Designing a nanobody against a Pseudomonas YafO family toxin

The target is a YafO family toxin from a type II toxin-antitoxin system of Pseudomonas, possibly a single domain of the protein. The binder is a nanobody of 123 residues.

Target sequence: MLPPYFGREAAYVRPQAAINAGLMHIHIAIPPTVFPEHRPQYDRTCPMGDPNGDAALVYTQGLYEEDRYSLIALLHPDAHARARRREIMDYLARVASRFRDKY

Starting nanobody: QVQLVESGGGLAQAGGSLRLSCAASGRTDSIRYMAWFRQPPGKEREFVAAGGRKMVRTYYADSVKGRFTISRDNAKNTVYLQMNSLKPEDTAVYYCAAAPNPAYYQSELYDYWGQGTQVTVSS

Backbone model:
């Protein structure tokens, strides 16, 4: 059971380097932001119009060991805008790739 | 390249069961994530289920959760969809999809697609 402050998981769909590195994220409710009670995890998303309520935990899963994960970064505030910045995402993809080269 | 071939579709009555199979061939060692999608008549294709090579975590559309189960036999390079408690709303062409990386419900991340198998559920 996930804590109530964890939201929807998704893979990044851009840039291509993030896709190739298996870079993923999960939405996080940082106080005072809360997800509505009883909302299923897959419906818990952060609003794009509220930068302070817009957070994502960036992670990757092992290439060979699917039960091994690396927590790479917390994008906040304005996680959606940060994820559109190529330089940030290219760096996170390199970190993810190093982890997946080992695991 | 990878080829995906679905089978096991057909006609079922409401409340019944079907099991779909998707056999993968070719360069299958690069395929880590597999999924089922479906396209109901006159509607856009929608996500059904997905999981990785070991099925450590599996994901389901809300409409099928508790009724459908995705599973995999890696020795046969085959993914399955066990469909129980079928409803007329489950009528669709079911597609198998595969990706080298986690893709969840995001159809644009799946590189390989099967040709589909028809499932029809009568009242």
């Amino acid at each position: 059971m996930l804590p109530p402050y964890f939201g929807r998981e998704a893979a990044y769909v851009r840039p291509q380097a993030a896709i190739n590195a298996g870079l993923m994220h999960i939405h996080i409710a940082i106080p005072p932001t809360v997800f509505p009670e009883h909302r299923p995890q897959y419906d818990r998303t952060c609003p794009m119009g509220d930068p302070n309520g817009d957070a994502a935990l960036v992670y990757t899963q092992g290439l060979y060991e699917e039960d091994r994960y690396s927590l790479i970064a917390l994008l906040h505030p304005d996680a959606h805008a940060r994820a559109r910045r190529r330089e940030i995402m290219d760096y996170l993809a390199r970190v993810a790739s190093r982890f997946r080269d080992k695991y | 390249q990878v080829q995906l071939v679905e089978s096991g579709g057909g006609l079922a009555q409401a409340g019944g069961s079907l099991r779909l199979s998707c056999a993968a061939s070719g360069r299958t060692d690069s395929i880590r994530y597999m999924a089922w999608f479906r396209q109901p008549p006159g509607k856009e294709r929608e996500f059904v289920a997905a999981g990785g090579r070991k099925m450590v975590r599996t994901y389901y559309a809300d409409s099928v959760k508790g009724r459908f189960t995705i599973s995999r036999d890696n020795a046969k390079n085959t993914v399955y969809l066990q469909m129980n408690s079928l409803k007329p709303e489950d009528t669709a062409v079911y597609y198998c999809a595969a990706a080298p990386n986690p893709a969840y419900y995001q159809s644009e991340l799946y590189d390989y697609w099967g040709q589909g198998t028809q499932v029809t559920v009568s009242s």

The site on the target includes a strand running from Arg8 to Ala11, the nonpolar side chains of Val13, Ile19 and Met24, and a stretch from Gln61 to the acidic loop residues Glu66 and Asp67. The nanobody meets it mainly through its binding loops, CDR1, CDR2 and CDR3. Residues are numbered sequentially along each chain, not by an antibody scheme.

All structures and outcomes here are computed predictions about the interface, not measurements. Each trial makes one or more replacements in the best nanobody so far, called the parent.

1. Problem: What is the expected binding outcome of Lys54Arg with Arg57Trp, both in CDR2? Solution: Probably improved binding, so this variant becomes the parent. Position 54 keeps its hydrogen bonds to the target's Tyr64 and Glu66 but stops resting against Glu66. Position 57 gives up a salt bridge with the target's Glu9, and the tryptophan instead lies against Gln61 and Glu66. The binder's backbone at 56 and 57 also gains hydrogen bonds to Glu66. The broad ring may help seat CDR2 along this loop, though neither replacement is tested alone.

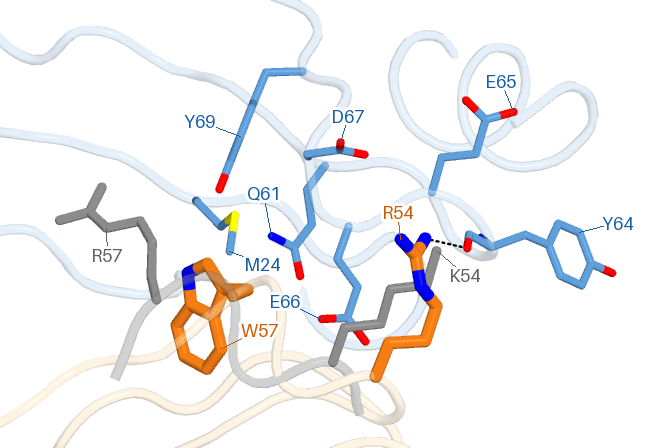
Lys54Arg and Arg57Trp near the target's Gln61, Tyr64 and Glu66, with old side chains in gray, new ones in orange and target residues in blue. Each close-up shows one of several predicted models, with close polar atoms joined by dashes; the text follows the consensus of the predictions, so the two can differ.

2. Problem: Is Val56His, in CDR2, likely to hurt the interaction? Solution: No, predicted binding stays about the same, and the parent is retained. Histidine keeps valine's backbone hydrogen bond and packing with the target's Glu66, and exchanges packing against Asp67 for a hydrogen bond. Much of this position's contribution may come from its backbone, which would leave some freedom in the side chain.

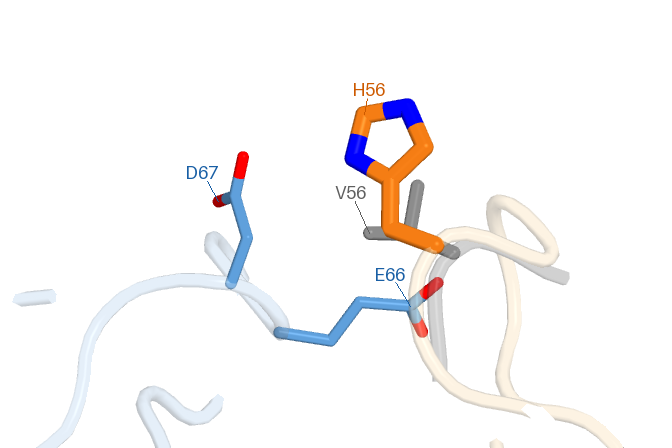
Val56His beside the target's Glu66 and Asp67.

3. Problem: Gly52Asp in CDR2 with Ala103Pro in CDR3: keep or toss? Solution: Toss; predicted binding is far worse. In the parent, Gly52 only grazes the target's Glu66, as Ala103 does Ala11. The variant cannot be placed reliably on the target, so contacts offer no explanation. Aspartate might crowd or repel Glu66, or proline might distort CDR3.

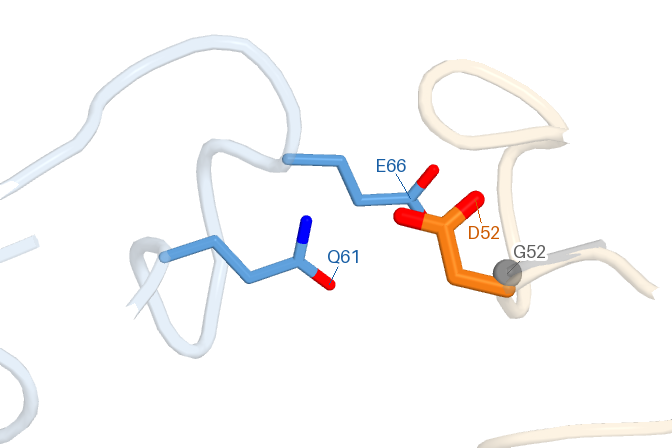
Gly52Asp, overlaid on the parent's pose, near the target's Gln61 and Glu66.

4. Problem: What do Tyr33Arg in CDR1 and Tyr105Phe in CDR3 do to binding? Solution: They are predicted to weaken it greatly, and the parent stays. The binder's Tyr33 touches and hydrogen-bonds to the target's Gln61, while its Tyr105 hydrogen-bonds to Arg8 and leans on Arg8 and Ala10. No dependable complex emerges for the variant. Phenylalanine lacks tyrosine's hydroxyl, and arginine puts a flexible charge where a ring was, so either could be responsible.

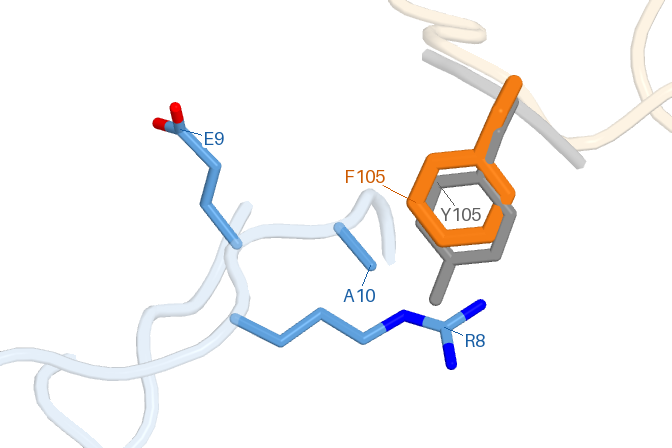
Tyr105Phe beside the target's Arg8, Glu9 and Ala10.

5. Problem: What outcome should we expect from Asn101Trp with Tyr104Ala, both in CDR3? Solution: Probably diminished binding, so neither is carried forward. Tryptophan still touches the target's Ile19 and Asn20 but loses asparagine's hydrogen bond to the Ile19 backbone. Tyr104 covers the target's Glu9, Ala10, Ala11 and Met24 and hydrogen-bonds to the target's Tyr59, whereas alanine makes no lasting contact. Both losses are plausible causes.

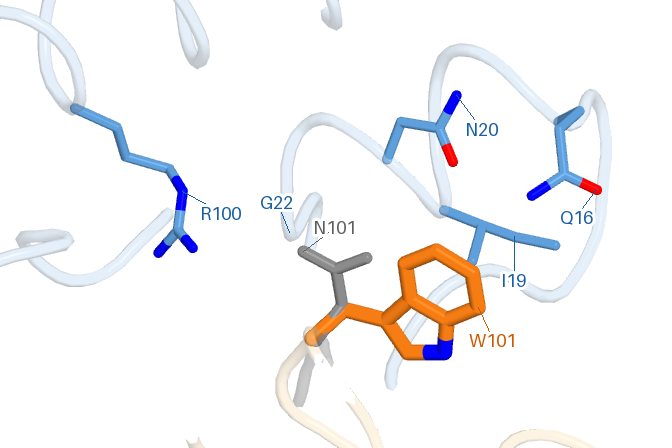
Asn101Trp near the target's Ile19, Asn20, Gly22 and Arg100.

6. Problem: Would Tyr59Lys, in the binder's CDR2, be likely to harm the interaction? Solution: No, it is predicted to help, and it joins the parent. The tyrosine hardly reaches the target's Glu9, while lysine forms a salt bridge with it. Nearby, the binder's Met55 gains a backbone hydrogen bond to Glu66 and its Trp57 meets Met24, although its Tyr105 leaves Ala10. The likely benefit is a positive partner for Glu9, which lost one in trial 1.

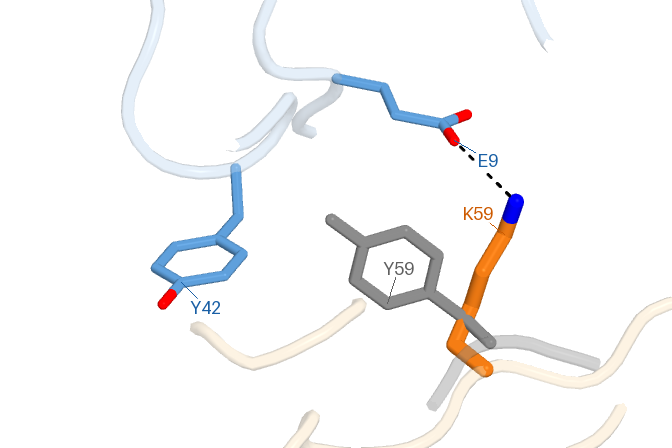
The binder's Tyr59Lys with the target's Glu9 and Tyr42.

7. Problem: Tyr104Asn in CDR3: keep or toss, binding-wise? Solution: Toss; modelled binding worsens. Tyrosine lies across the target's Glu9, Ala10 and Met24 and hydrogen-bonds to the target's Tyr59, but asparagine merely brushes Glu9. The binder's Arg32 also loses its hydrogen bond to the Leu63 backbone. This lone replacement suggests that position 104 needs enough nonpolar bulk to reach Met24.

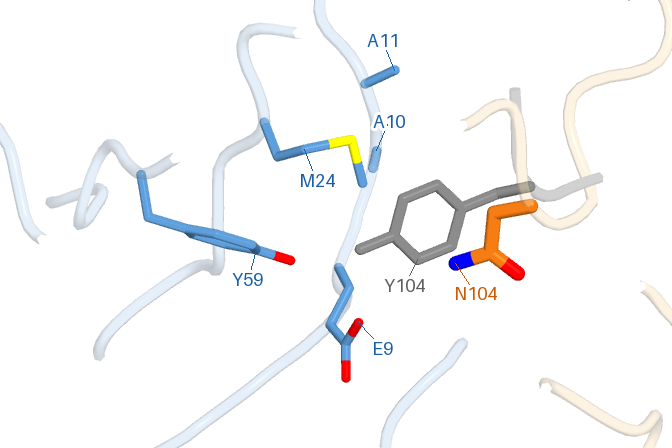
Tyr104Asn among the target's Glu9, Ala10, Met24 and Tyr59.

8. Problem: What does Tyr105Glu, in CDR3, do to binding? Solution: It sharply weakens predicted binding and is dropped. Tyrosine rests on the target's Arg8 and hydrogen-bonds to it. Glutamate could in principle pair with that arginine, yet the variant has no trustworthy bound arrangement to inspect. Opposite charge alone seems insufficient in this parent, perhaps because reach and orientation matter too.

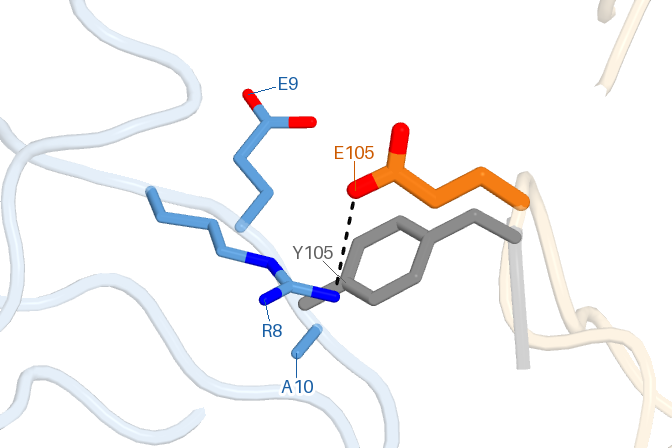
Tyr105Glu beside the target's Arg8, Glu9 and Ala10.

9. Problem: What is the expected result of Tyr33Ile in CDR1 with Asn101Arg in CDR3? Solution: Probably much poorer binding, so the parent stands. Isoleucine loses tyrosine's hydrogen bond and packing with the target's Gln61. Arginine touches the target's Ile19 but lacks asparagine's hydrogen bonds to the Ile19 backbone and Arg100, and it may be repelled by Arg100. Both positions lose polar contacts, so the cost cannot be assigned to either.

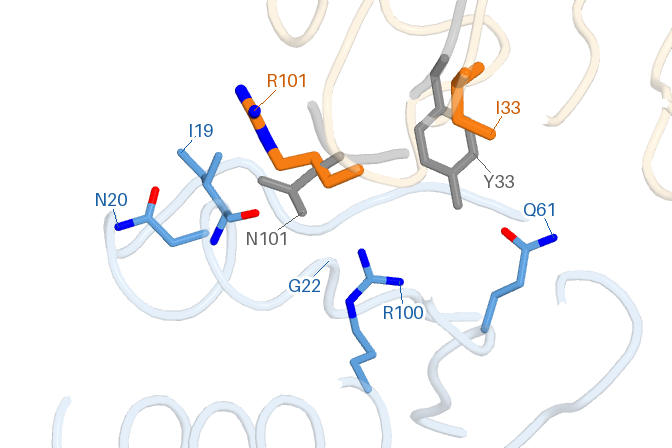
Asn101Arg and Tyr33Ile with the target's Ile19, Gln61 and Arg100.

10. Problem: Is Arg54Phe, in CDR2, likely to hurt the interaction? Solution: Yes, predicted binding weakens, and arginine stays. Phenylalanine preserves the backbone hydrogen bond to the target's Glu66 and adds packing against Tyr64 and Glu66. Elsewhere, however, the binder's Trp57 parts from Met24 and its Tyr104 from Ala10. A positive side chain may suit this acidic loop better than a ring, even when the ring touches more of it.

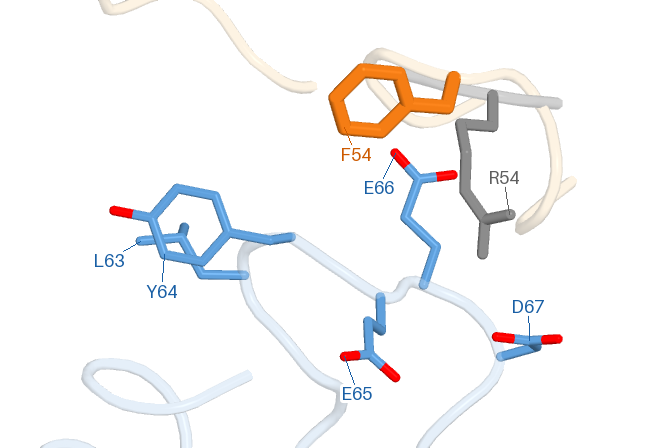
Arg54Phe beside the target's Tyr64, Glu66 and Asp67.

11. Problem: Val56Lys in CDR2 with Tyr104Ile and Tyr105Asp in CDR3: keep or toss? Solution: Keep; predicted binding improves, and all three enter the parent. Lys56 retains valine's contacts with the target's Glu66 and Asp67 while bringing a complementary charge. Ile104 gives up Ala10 and the hydrogen bond to the target's Tyr59 but still covers Glu9 and Met24, consistent with a need for nonpolar bulk. Asp105 forms a salt bridge with the target's Arg8, and the binder's Trp57 gains a hydrogen bond to Gln61. Aspartate's shorter chain may place its charge better than glutamate's in trial 8, or the accompanying replacements may accommodate it. None of the three can be credited alone.

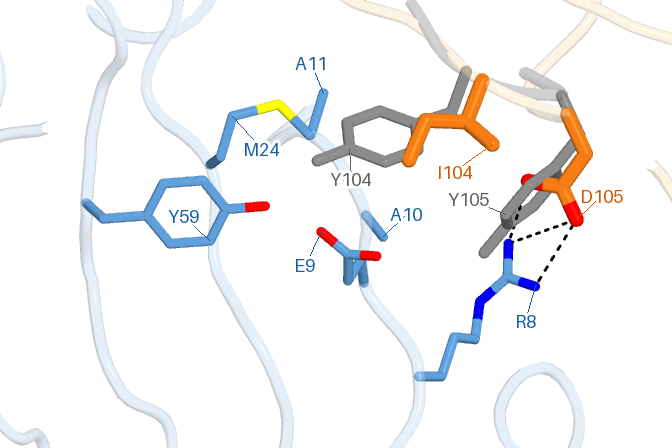
Tyr104Ile and Tyr105Asp near the target's Arg8, Glu9, Met24 and Tyr59.

12. Problem: What do Asn101Ser and Leu109Phe, both in CDR3, do to binding? Solution: Computed binding falls steeply, and both are discarded. In the parent, Asn101 hydrogen-bonds to the target's Ile19 backbone and Arg100, while Leu109 nestles against Val13 and Ile19. The variant's placement is too uncertain to show new contacts. Serine may be too short to make those bonds, or phenylalanine too bulky for that patch.

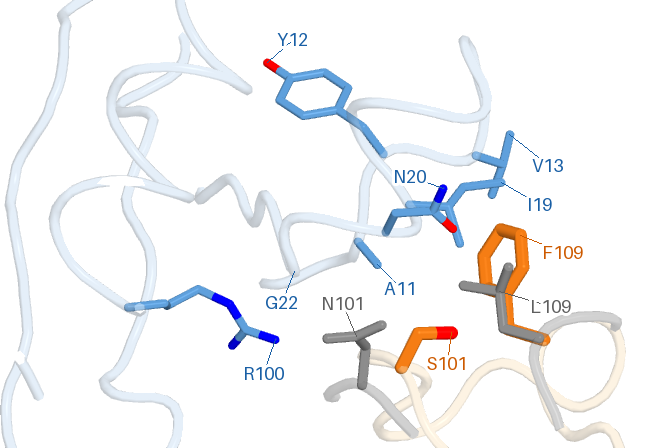
Asn101Ser and Leu109Phe, overlaid on the parent's pose, near the target's Val13, Ile19 and Arg100.

13. Problem: What binding outcome is expected from Gln106Glu in CDR3? Solution: Probably far weaker binding, so glutamine remains. It lies against the target's Ala10 and Ala11 and hydrogen-bonds to the Ala11 backbone. No reliable complex is found with glutamate, so the reason must be inferred. Although similar in shape, its side chain cannot donate a hydrogen bond as the amide can, and its charge may be costly to bury against the strand.

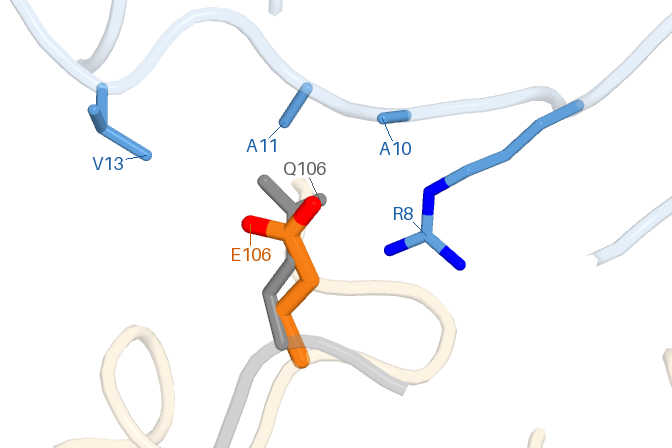
Gln106Glu, overlaid on the parent's pose, beside the target's Ala10, Ala11 and Val13.

14. Problem: Are Arg32Pro and Tyr33Ser in CDR1, with Arg53Leu in CDR2, likely to hurt the interaction? Solution: Yes, the predicted loss is large, and the parent is kept. Its Arg32 touches the target's Leu63 and hydrogen-bonds to that residue's backbone, its Tyr33 bonds to Gln61, and its Arg53 backbone bonds to Glu66. Where the variant would sit is unclear. Proline could bend CDR1, serine could fall short of Gln61, and losing both arginines could reduce attraction to the acidic loop.

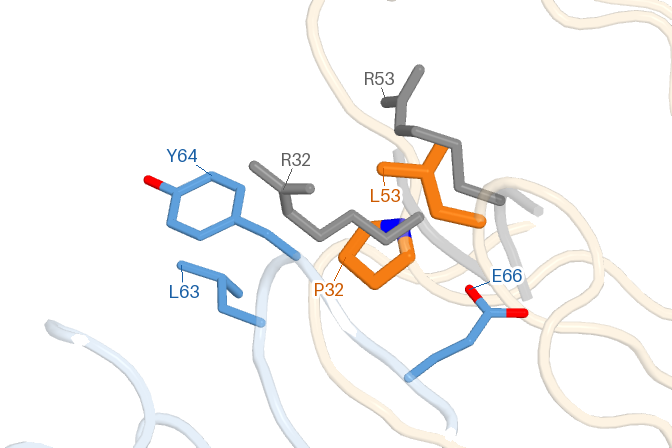
Arg32Pro and Arg53Leu, overlaid on the parent's pose, near the target's Leu63, Tyr64 and Glu66.

15. Problem: Arg54Lys in CDR2 with Pro102Phe and Asp105Thr in CDR3: keep or toss? Solution: Toss; binding is expected to be much worse. The parent's Arg54 bonds through its backbone to the target's Glu66, its Pro102 sits against Met24 and Gln61, and its Asp105 pairs with Arg8. The variant yields no convincing fit to compare. Lysine preserves the charge, but threonine cannot form the salt bridge, and phenylalanine replaces a compact, rigid residue with a large one. Their separate effects are unknown.

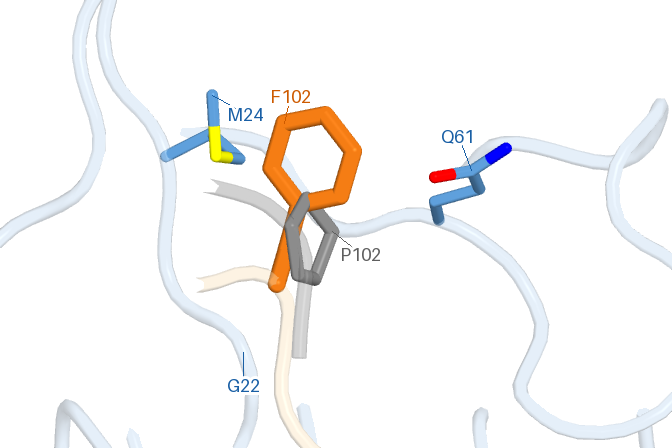
Pro102Phe near the target's Gly22, Met24 and Gln61.

16. Problem: What do Arg32Asn in CDR1, Lys56Asn in CDR2 and Pro102Thr in CDR3 do to binding? Solution: They weaken predicted binding severely, leaving the parent in place. The original residues contact the target at Leu63, at Glu66 and Asp67, and at Met24 and Gln61, respectively. The new contacts cannot be established with confidence. Less positive charge near the acidic loop and a looser CDR3 are both possible causes.

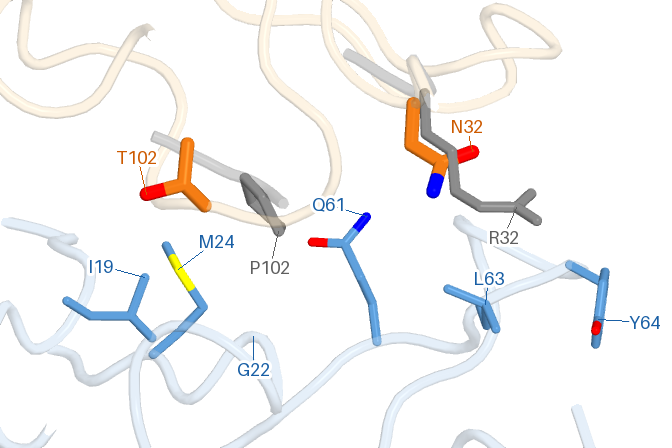
Pro102Thr and Arg32Asn, overlaid on the parent's pose, near the target's Met24, Gln61 and Leu63.

The best design overall comes from trial 11 and carries Lys54Arg, Val56Lys, Arg57Trp, Tyr59Lys, Tyr104Ile and Tyr105Asp. It is predicted to bind far better than the starting nanobody, and its interface is modelled with confidence.

Final nanobody: QVQLVESGGGLAQAGGSLRLSCAASGRTDSIRYMAWFRQPPGKEREFVAAGGRRMKWTKYADSVKGRFTISRDNAKNTVYLQMNSLKPEDTAVYYCAAAPNPAIDQSELYDYWGQGTQVTVSS

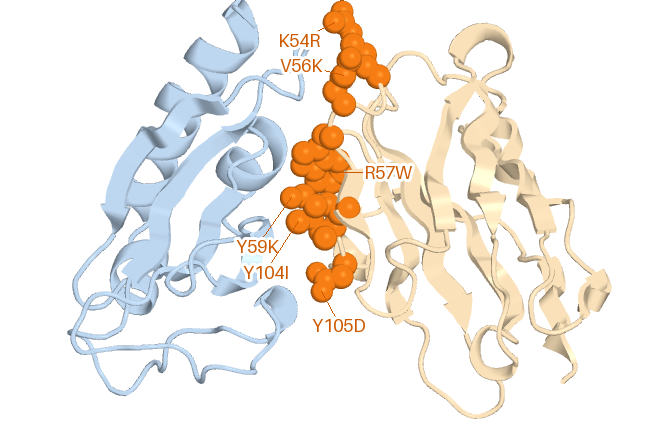
The whole final complex, with the target in pale blue, the binder in pale orange and side chains that differ from the start as orange spheres.

Against this target, the predictions favor a CDR2 whose backbone, from 53 to 57, hydrogen-bonds to the target's Glu66. The preferred design has positive side chains at 54 and 56 near that acidic loop, though 56 tolerates some variety. It also places Trp57 against the target's Gln61 and Lys59 opposite Glu9. In CDR1, it retains Arg32 against the target's Leu63 and Tyr33 bonded to Gln61.

In CDR3, the predictions favor neutral amides at 101 and 106 to bond with the target's backbone, and nonpolar side chains at 102, 104 and 109 to cover its Met24, Val13 and Ile19. Aspartate at 105 pairs with the target's Arg8, at least when introduced with Ile104 and Lys56.

Single replacements argue against phenylalanine at 54, a small polar residue at 104, and glutamate at 105 or 106. Changes at 32, 33, 52, 53, 101, 102, 103 and 109 are tested only in combinations, all predicted to bind worse, so keeping those residues is the cautious choice.